# Designing a minibinder against a Sporolactobacillus terrae PIN domain

The target is a PIN domain-containing protein from Sporolactobacillus terrae, and the sequence here may be just one domain of it. The site is a mostly helical surface bordered by a short strand and loop. All structures and outcomes below come from computation, and none from an assay.

Target sequence: MKYKIIVDTNVFIHYFFDGDEASSYLIDHIDDFGRFLFSHNTIGELLYILKKISHEYQFTNEDIEDILHSAVDMFLYGKSVSTKLITVDELPVIRDPDDQMFVELAYAGNADYISSDDKRSGLFDLENAPFSCYTPKEFIKDKQ

Starting binder, 77 residues: NLFWILLEAYRPFEDGAEPEVRAAFSEAERAVENDDLDGMERAAERLEALKDTADPEYIPAVKVLLEELQEMIERRR

This is the structural model for those sequences.
């Protein structure tokens, strides 16, 4: 059985704009580990941020379309779930409210892993969670 | 085309969307499909209002689709 893996927005940013080796290995070889898991909230944030950063870097419309098309392809080939019915009082609350949507998704989708580079969000500090949180480098070290 | 790429990402969630979100997305789709500038402007006004009133789970979709529609309007599309 393949793992259900949430990839934090910052990891996608490092993939698309920074050429980060660990992020690229994980994303390019996602099928070796499992499948992406998204909610409409997380894919929406991803598309918004990718478009915003692309404009800030003054990318051409063609380059922006390539980036957004790639993200949508990953979303469509992965698994998506609604977080609308998740019971709020059963969810741990992390320090960074902008990343709470990943906690919601992890519980709604029964995620196995969250991959993130943001150690300050509180995701790595969760106790007794049914999923594990790793940076891309930590996540792929068994395969290198 | 960015608009269609963005709209395609939200079709799997369409059944769960509130009626006003569905209506705004549908109106935007029709306006873009028909190259209807007045329709695009009306759809943009509906999306702008939804940024403040839509269920939180749909706000990112509303924002990204609105921005793309506004760019199309500026290019006269």
């Amino acid at each position: 059985m393949k793992y259900k893996i949430i990839v934090d927005t910052n990891v996608f940013i490092h993939y698309f704009f920074d050429g980060d080796e660990a992020s690229s290995y994980l994303i390019d070889h996602i099928d070796d580990f499992g499948r992406f898991l998204f909610s409409h909230n997380t894919i929406g944030e991803l598309l918004y941020i990718l478009k915003k950063i692309s404009h800030e870097y003054q990318f051409t419309n063609e380059d922006i379309e390539d980036i957004l098309h790639s993200a949508v392809d990953m979303f469509l080939y992965g698994k998506s779930v609604s977080t609308k019915l998740i019971t709020v009082d059963e969810l741990p609350v992390i320090r960074d409210p902008d990343d709470q949507m990943f906690v919601e998704l992890a519980y709604a989708g029964n995620a196995d892993y969250i991959s993130s580079d943001d150690k300050r969000s509180g995701l790595f500090d969760l106790e007794n969670a049914p999923f594990s949180c790793y940076t891309p480098k930590e996540f792929i070290k068994d395969k290198q | 085309n960015l608009f269609w790429i963005l709209l395609e990402a939200y079709r799997p969630f369409e059944d769960g969307a509130e009626p006003e979100v569905r209506a705004a997305f549908s109106e935007a789709e029709r306006a873009v499909e028909n190259d209807d500038l007045d329709g695009m402007e009306r759809a943009a006004e509906r999306l702008e209002a939804l940024k403040d009133t839509a269920d939180p789970e749909y706000i990112p979709a509303v924002k990204v689709l609105l921005e793309e529609l506004q760019e199309m309007i500026e290019r006269r599309r």

Binder helix 1 lies along the target's Leu47, Leu68, Val72 and Phe75, while helix 4 runs past the target's His40, Tyr48 and Lys51. Every mutation is in the binder, and each mutant is built on and compared with the reference, meaning the best design so far.

## The binder's N-terminus and helix 4

The first mutation, L2Q, replaces a leucine resting against the target's Ile64 and Glu65. This mutant is a far better predicted binder and becomes the reference. Gln2 hydrogen-bonds to the target's Lys51 while lying against Ile64 and Leu68. Glutamine probably suits this mixed patch because it offers both a hydrocarbon stem and a polar tip.

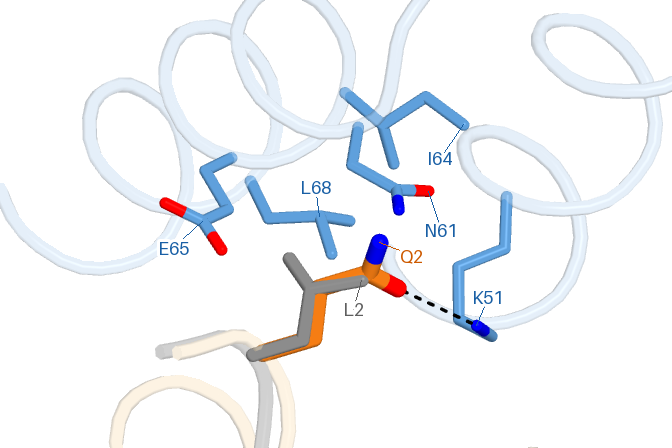
L2Q beside target Lys51, Ile64, Glu65 and Leu68, with the old side chain gray, the new one orange and target residues blue. Dashes in these pictures mark polar contacts in a single prediction; the description keeps to bonds found in a majority of the models.

Next come L6Y, A61Q and E71Y together. Leu6 touches the target's Leu47 and Lys51, Ala61 touches His40, and Glu71 pairs with Lys51 and hydrogen-bonds to His55. By the model, the mutant is far less likely to bind. Tyr6 reaches target Leu47 and Leu68, but Gln61 and Tyr71 only graze the surface. Target Lys51 loses its bonds to binder positions 2 and 71, which may matter despite a new salt bridge from Glu67.

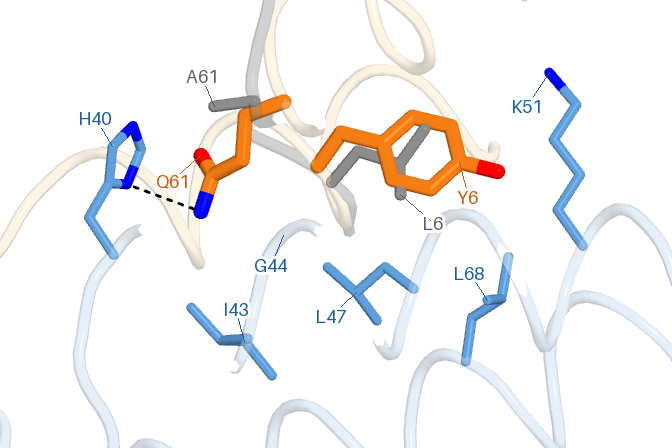
L6Y and A61Q with target His40, Ile43, Gly44, Leu47, Lys51 and Leu68.

N1K, P56E and Y58S alter Asn1, which makes a backbone hydrogen bond to target Glu65; Pro56, which brushes target Asn41; and Tyr58, which leans on target His40. The result is a far poorer predicted binder. The model cannot place it reliably, so contacts offer no explanation.

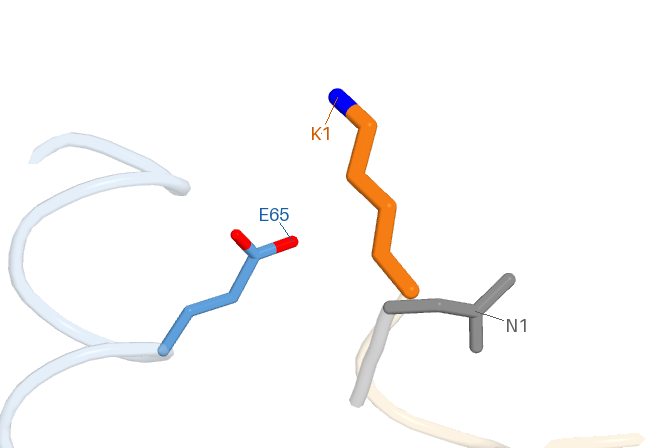
N1K near target Glu65.

## Around the target's His40 and the neighbouring loop

E57L replaces a glutamate that sits against the target's His40, makes a backbone hydrogen bond to it, and also bonds to Ser82 and the Lys84 backbone. Binding becomes far less likely, by the model, and no dependable pose emerges. Leucine's side chain cannot accept hydrogen bonds, a plausible handicap beside this polar loop.

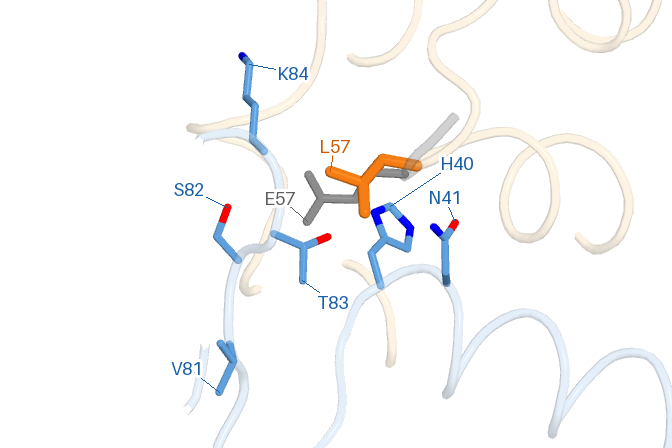
E57L with target His40, Asn41, Ser82, Thr83 and Lys84.

Another mutant combines P12N, F13I and V64I. Pro12 contacts the target's Phe75, Phe13 spans Ser39, His40, Phe75 and Ser80, and Val64 meets Tyr48 and Lys51. It is a far poorer predicted binder. Ile64 adds target Leu47, but Asn12 only skims Leu76 and Ile13 keeps just His40. Reduced cover over target Phe75 may contribute.

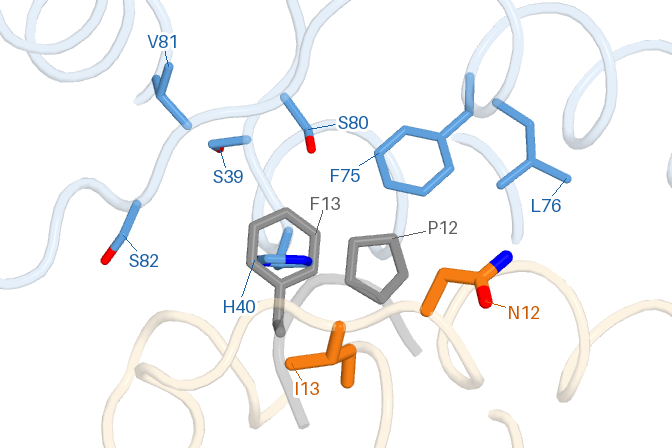
F13I and P12N with target Ser39, His40, Phe75, Leu76 and Ser80.

E57Y puts an aromatic ring in place of the glutamate bonded to target His40, Ser82 and Lys84. The model makes this mutant far less likely to bind. Tyr57 lies against target His40, Asn41 and Lys84 without those hydrogen bonds, suggesting that bulk cannot replace them.

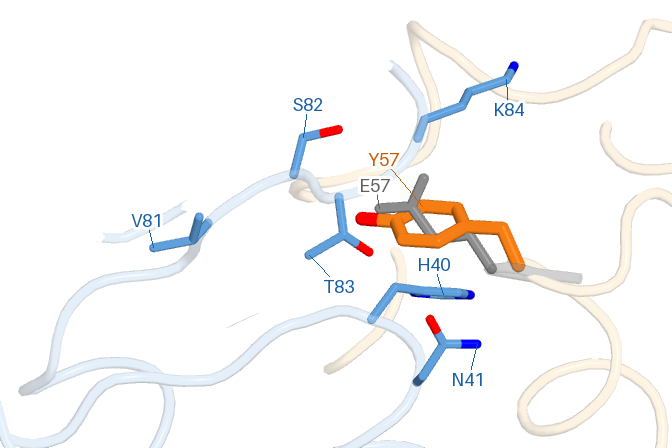
E57Y with target His40, Asn41, Ser82 and Lys84.

E57K reverses the charge of that same loop-binding glutamate. Here too we get a far poorer predicted binder. Lys57 touches target Asn41 and Thr83 but forms no hydrogen bonds, perhaps because it brings a donor where the loop offers donors of its own.

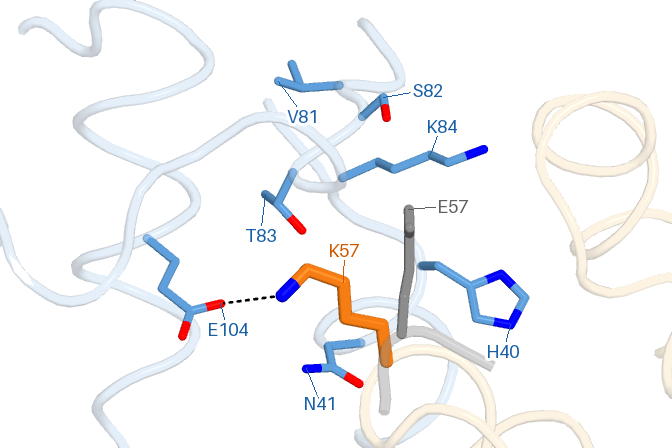
E57K with target Asn41, Ser82, Thr83 and Lys84.

Q2L, I5S and E57D arrive together. Gln2 bonds to target Lys51, Ile5 covers target Glu65, Leu68, His69 and Val72, and Glu57 holds the loop. This combination is far less likely to bind, by the model. Leu2 loses the Lys51 hydrogen bond, Ser5 trades its packing for a bond to His69, and Asp57 bonds to Thr83 instead of the earlier partners. Aspartate may be too short, but the other mutations could equally be responsible.

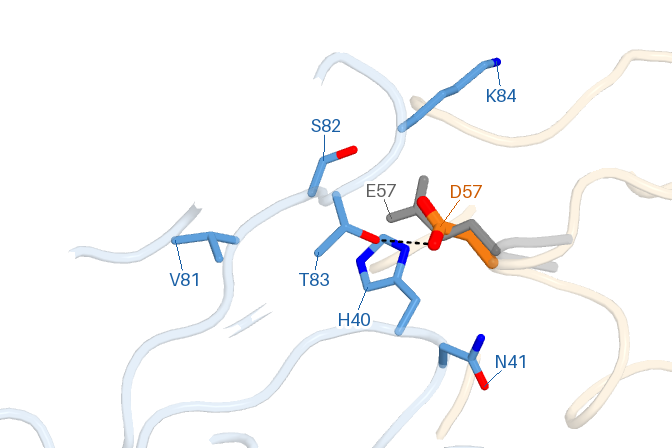
E57D with target His40, Ser82, Thr83 and Lys84.

## Helix 1 and the contacts flanking it

I5E introduces a charge where isoleucine covers the target's Glu65, Leu68, His69 and Val72. A far poorer predicted binder results, with no reliable placement on the target. A carboxylate is probably unwelcome against nonpolar side chains and next to another acid.

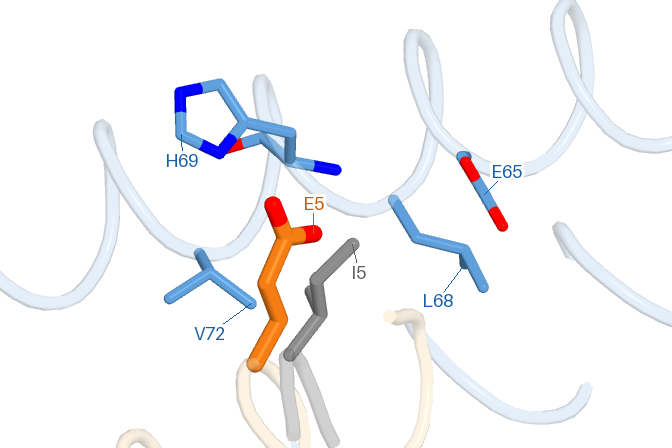
I5E with target Glu65, Leu68, His69 and Val72.

F13W, E57R and E71D change the ring spanning target His40 and Phe75, the loop-binding glutamate, and the glutamate paired with target Lys51. By the model, this mutant is far less likely to bind. Trp13 retains only His40, Arg57 shifts to Thr83, and Asp71 hardly reaches Lys51. Each loses partners, so the blame cannot be assigned to one.

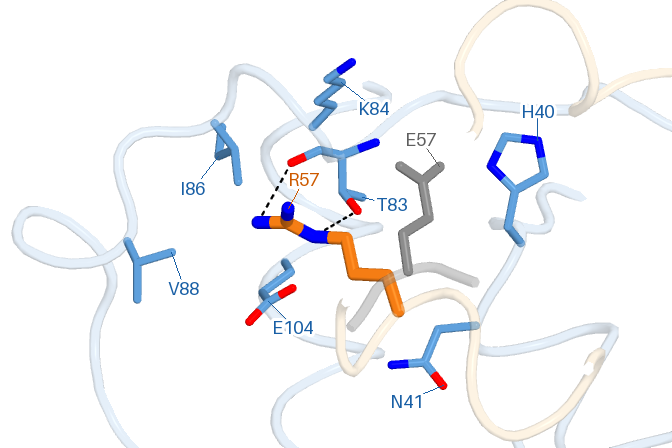
E57R with target His40, Thr83, Lys84 and Glu104.

Now take Y10F, E14Q and G16H. Tyr10 only brushes the target's His40, Glu14 has no lasting contact, and Gly16 makes a backbone hydrogen bond to target Lys84. The mutant is a better predicted binder, and all three mutations enter the reference. Phe10 settles against target Leu47, His16 lies on His40 and Ser82, and Gln14 still makes no stable contact. The added packing at positions 10 and 16 plausibly helps, though neither is tested alone.

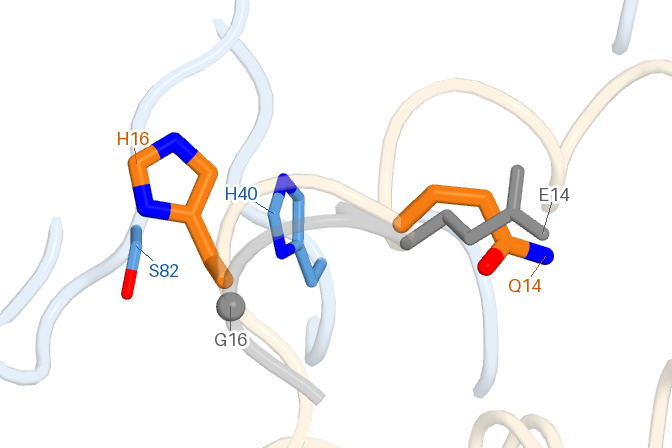
G16H and E14Q with target His40 and Ser82.

E8V, E57Q and E71S follow. In this reference, Glu8 rests on target Val72 and Leu76, Glu57 bonds to Asn41, Ser82 and the Thr83 backbone, and Glu71 pairs with Lys51. The model rates the mutant less likely to bind. Gln57 preserves those hydrogen bonds, but Val8 scarcely reaches its neighbours and Ser71 disengages. The cost could come from those shorter side chains or from the lost charge at 57.

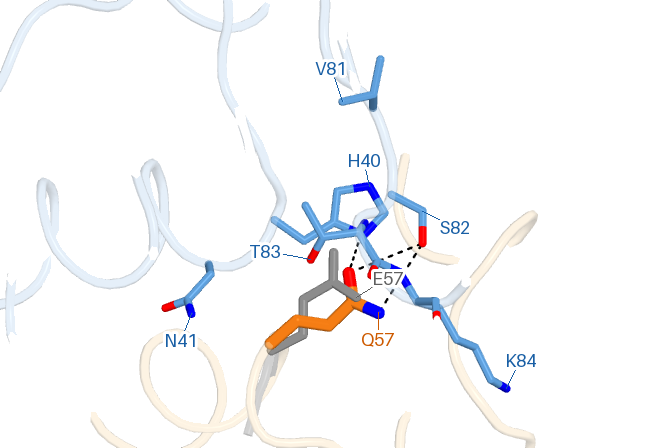
E57Q with target Asn41, Ser82, Thr83 and Lys84.

A9V, H16K and E71G replace residues touching, respectively, target Val72, His40 with Ser82, and Lys51. This is a poorer predicted binder. Val9 reaches target Ile43, Leu47 and Phe75, but Lys16 leaves His40 and Gly71 forms no salt bridge. Those losses, or glycine's tendency to loosen helices, may outweigh the extra packing.

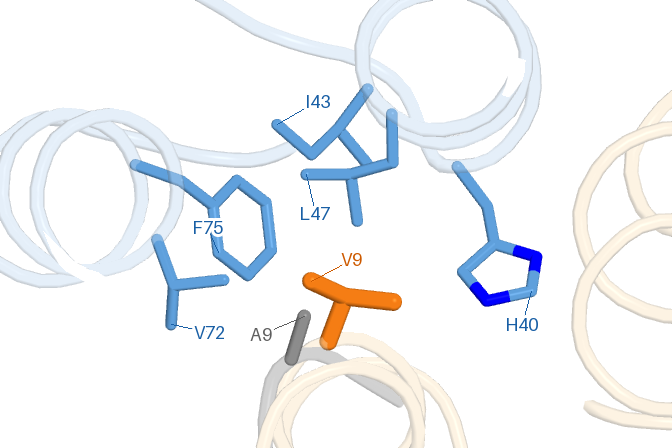
A9V with target Ile43, Leu47, Val72 and Phe75.

## The interface rim and the binder's other surfaces

E18P changes a loop glutamate that just grazes the target's Lys84. The mutant is less likely to bind, by the model. Pro18 has no persistent contact, and binder His16 loses target Ser82, so proline may be reshaping the end of helix 1.

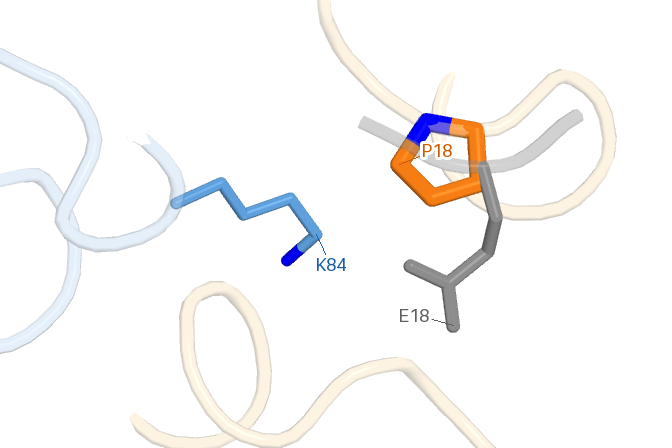
E18P near target Lys84.

K51L concerns the binder's own Lys51, in helix 3, which makes no stable target contact. The mutant is about as good a predicted binder as the reference and is not kept. Leu51 also stays off the interface, which likely explains the indifference.

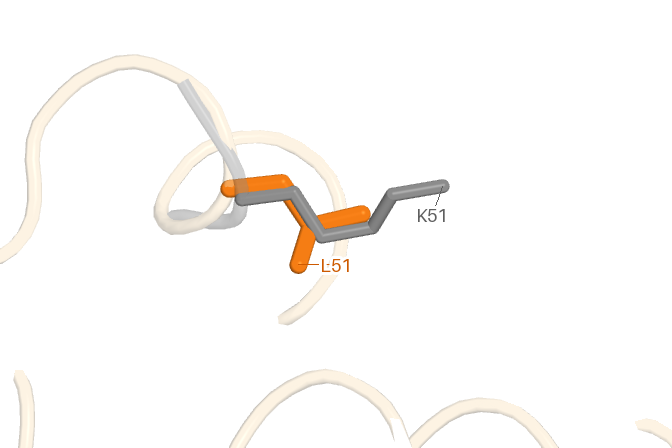
K51L on the binder, with no target residue close enough to draw.

F13H, P60D and A61I alter Phe13, against target His40 and Ile43; Pro60, against Gly44 and Glu45; and Ala61, just touching Gly44. Together they give a far poorer predicted binder. His13 moves to target Ser80, Ile61 meets His40, and Asp60 sits close to the like-charged Glu45. Repulsion and lost nonpolar packing are both plausible causes.

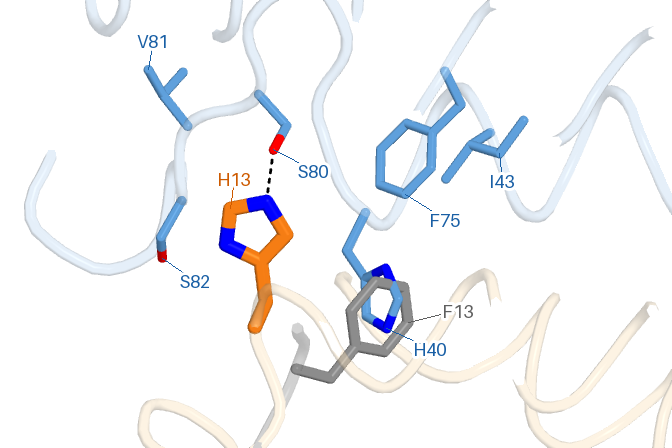
F13H with target His40, Ile43, Phe75 and Ser80.

E33R reverses a charge in binder helix 2, at a position with no lasting target contact. By the model, the likelihood of binding is essentially unchanged, and the reference stays. Arg33 does not engage the target either.

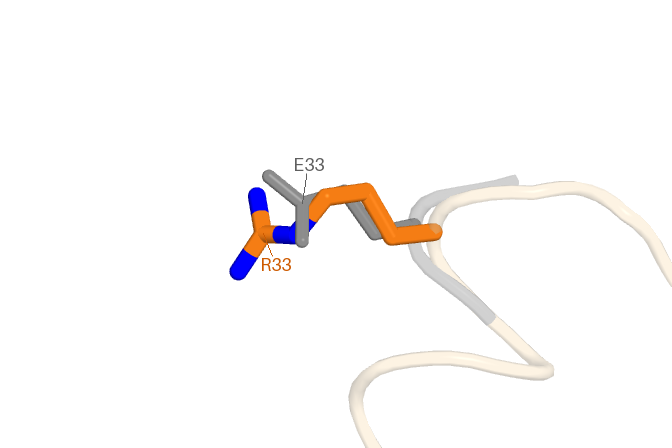
E33R on the binder, with no target residue near enough to show.

## The interface as a whole

The best design carries L2Q, Y10F, E14Q and G16H. It is a far better predicted binder than the start, with a confidently modelled interface.

Final sequence: NQFWILLEAFRPFQDHAEPEVRAAFSEAERAVENDDLDGMERAAERLEALKDTADPEYIPAVKVLLEELQEMIERRR

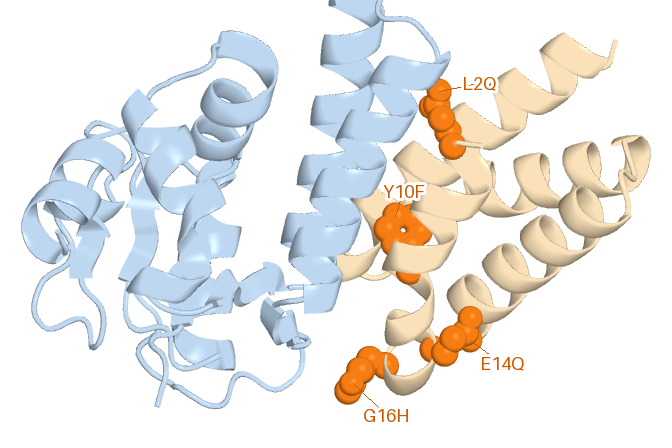
The final complex, with the target pale blue, the binder pale orange and side chains that differ from the start as orange spheres.

Single mutations give the clearest lessons. The predictions favor glutamine at binder position 2, bonding to target Lys51; nonpolar Ile5 over target Leu68; and Glu57, with the reach and hydrogen-bond acceptors to engage target Ser82 and Thr83.

Combined mutations lend weaker support to Leu6 and Phe10 against target Leu47, Phe13 and His16 around target His40, and Glu71 paired with target Lys51. Binder positions 63, 64 and 67 cover target Tyr48, and Glu68 also pairs with Lys51, though their individual contributions are untested.

The predictions argue against an acid at binder position 5, a nonpolar, aromatic or basic residue at 57, and proline at 18. An acid at 60, beside target Glu45, is also suspect.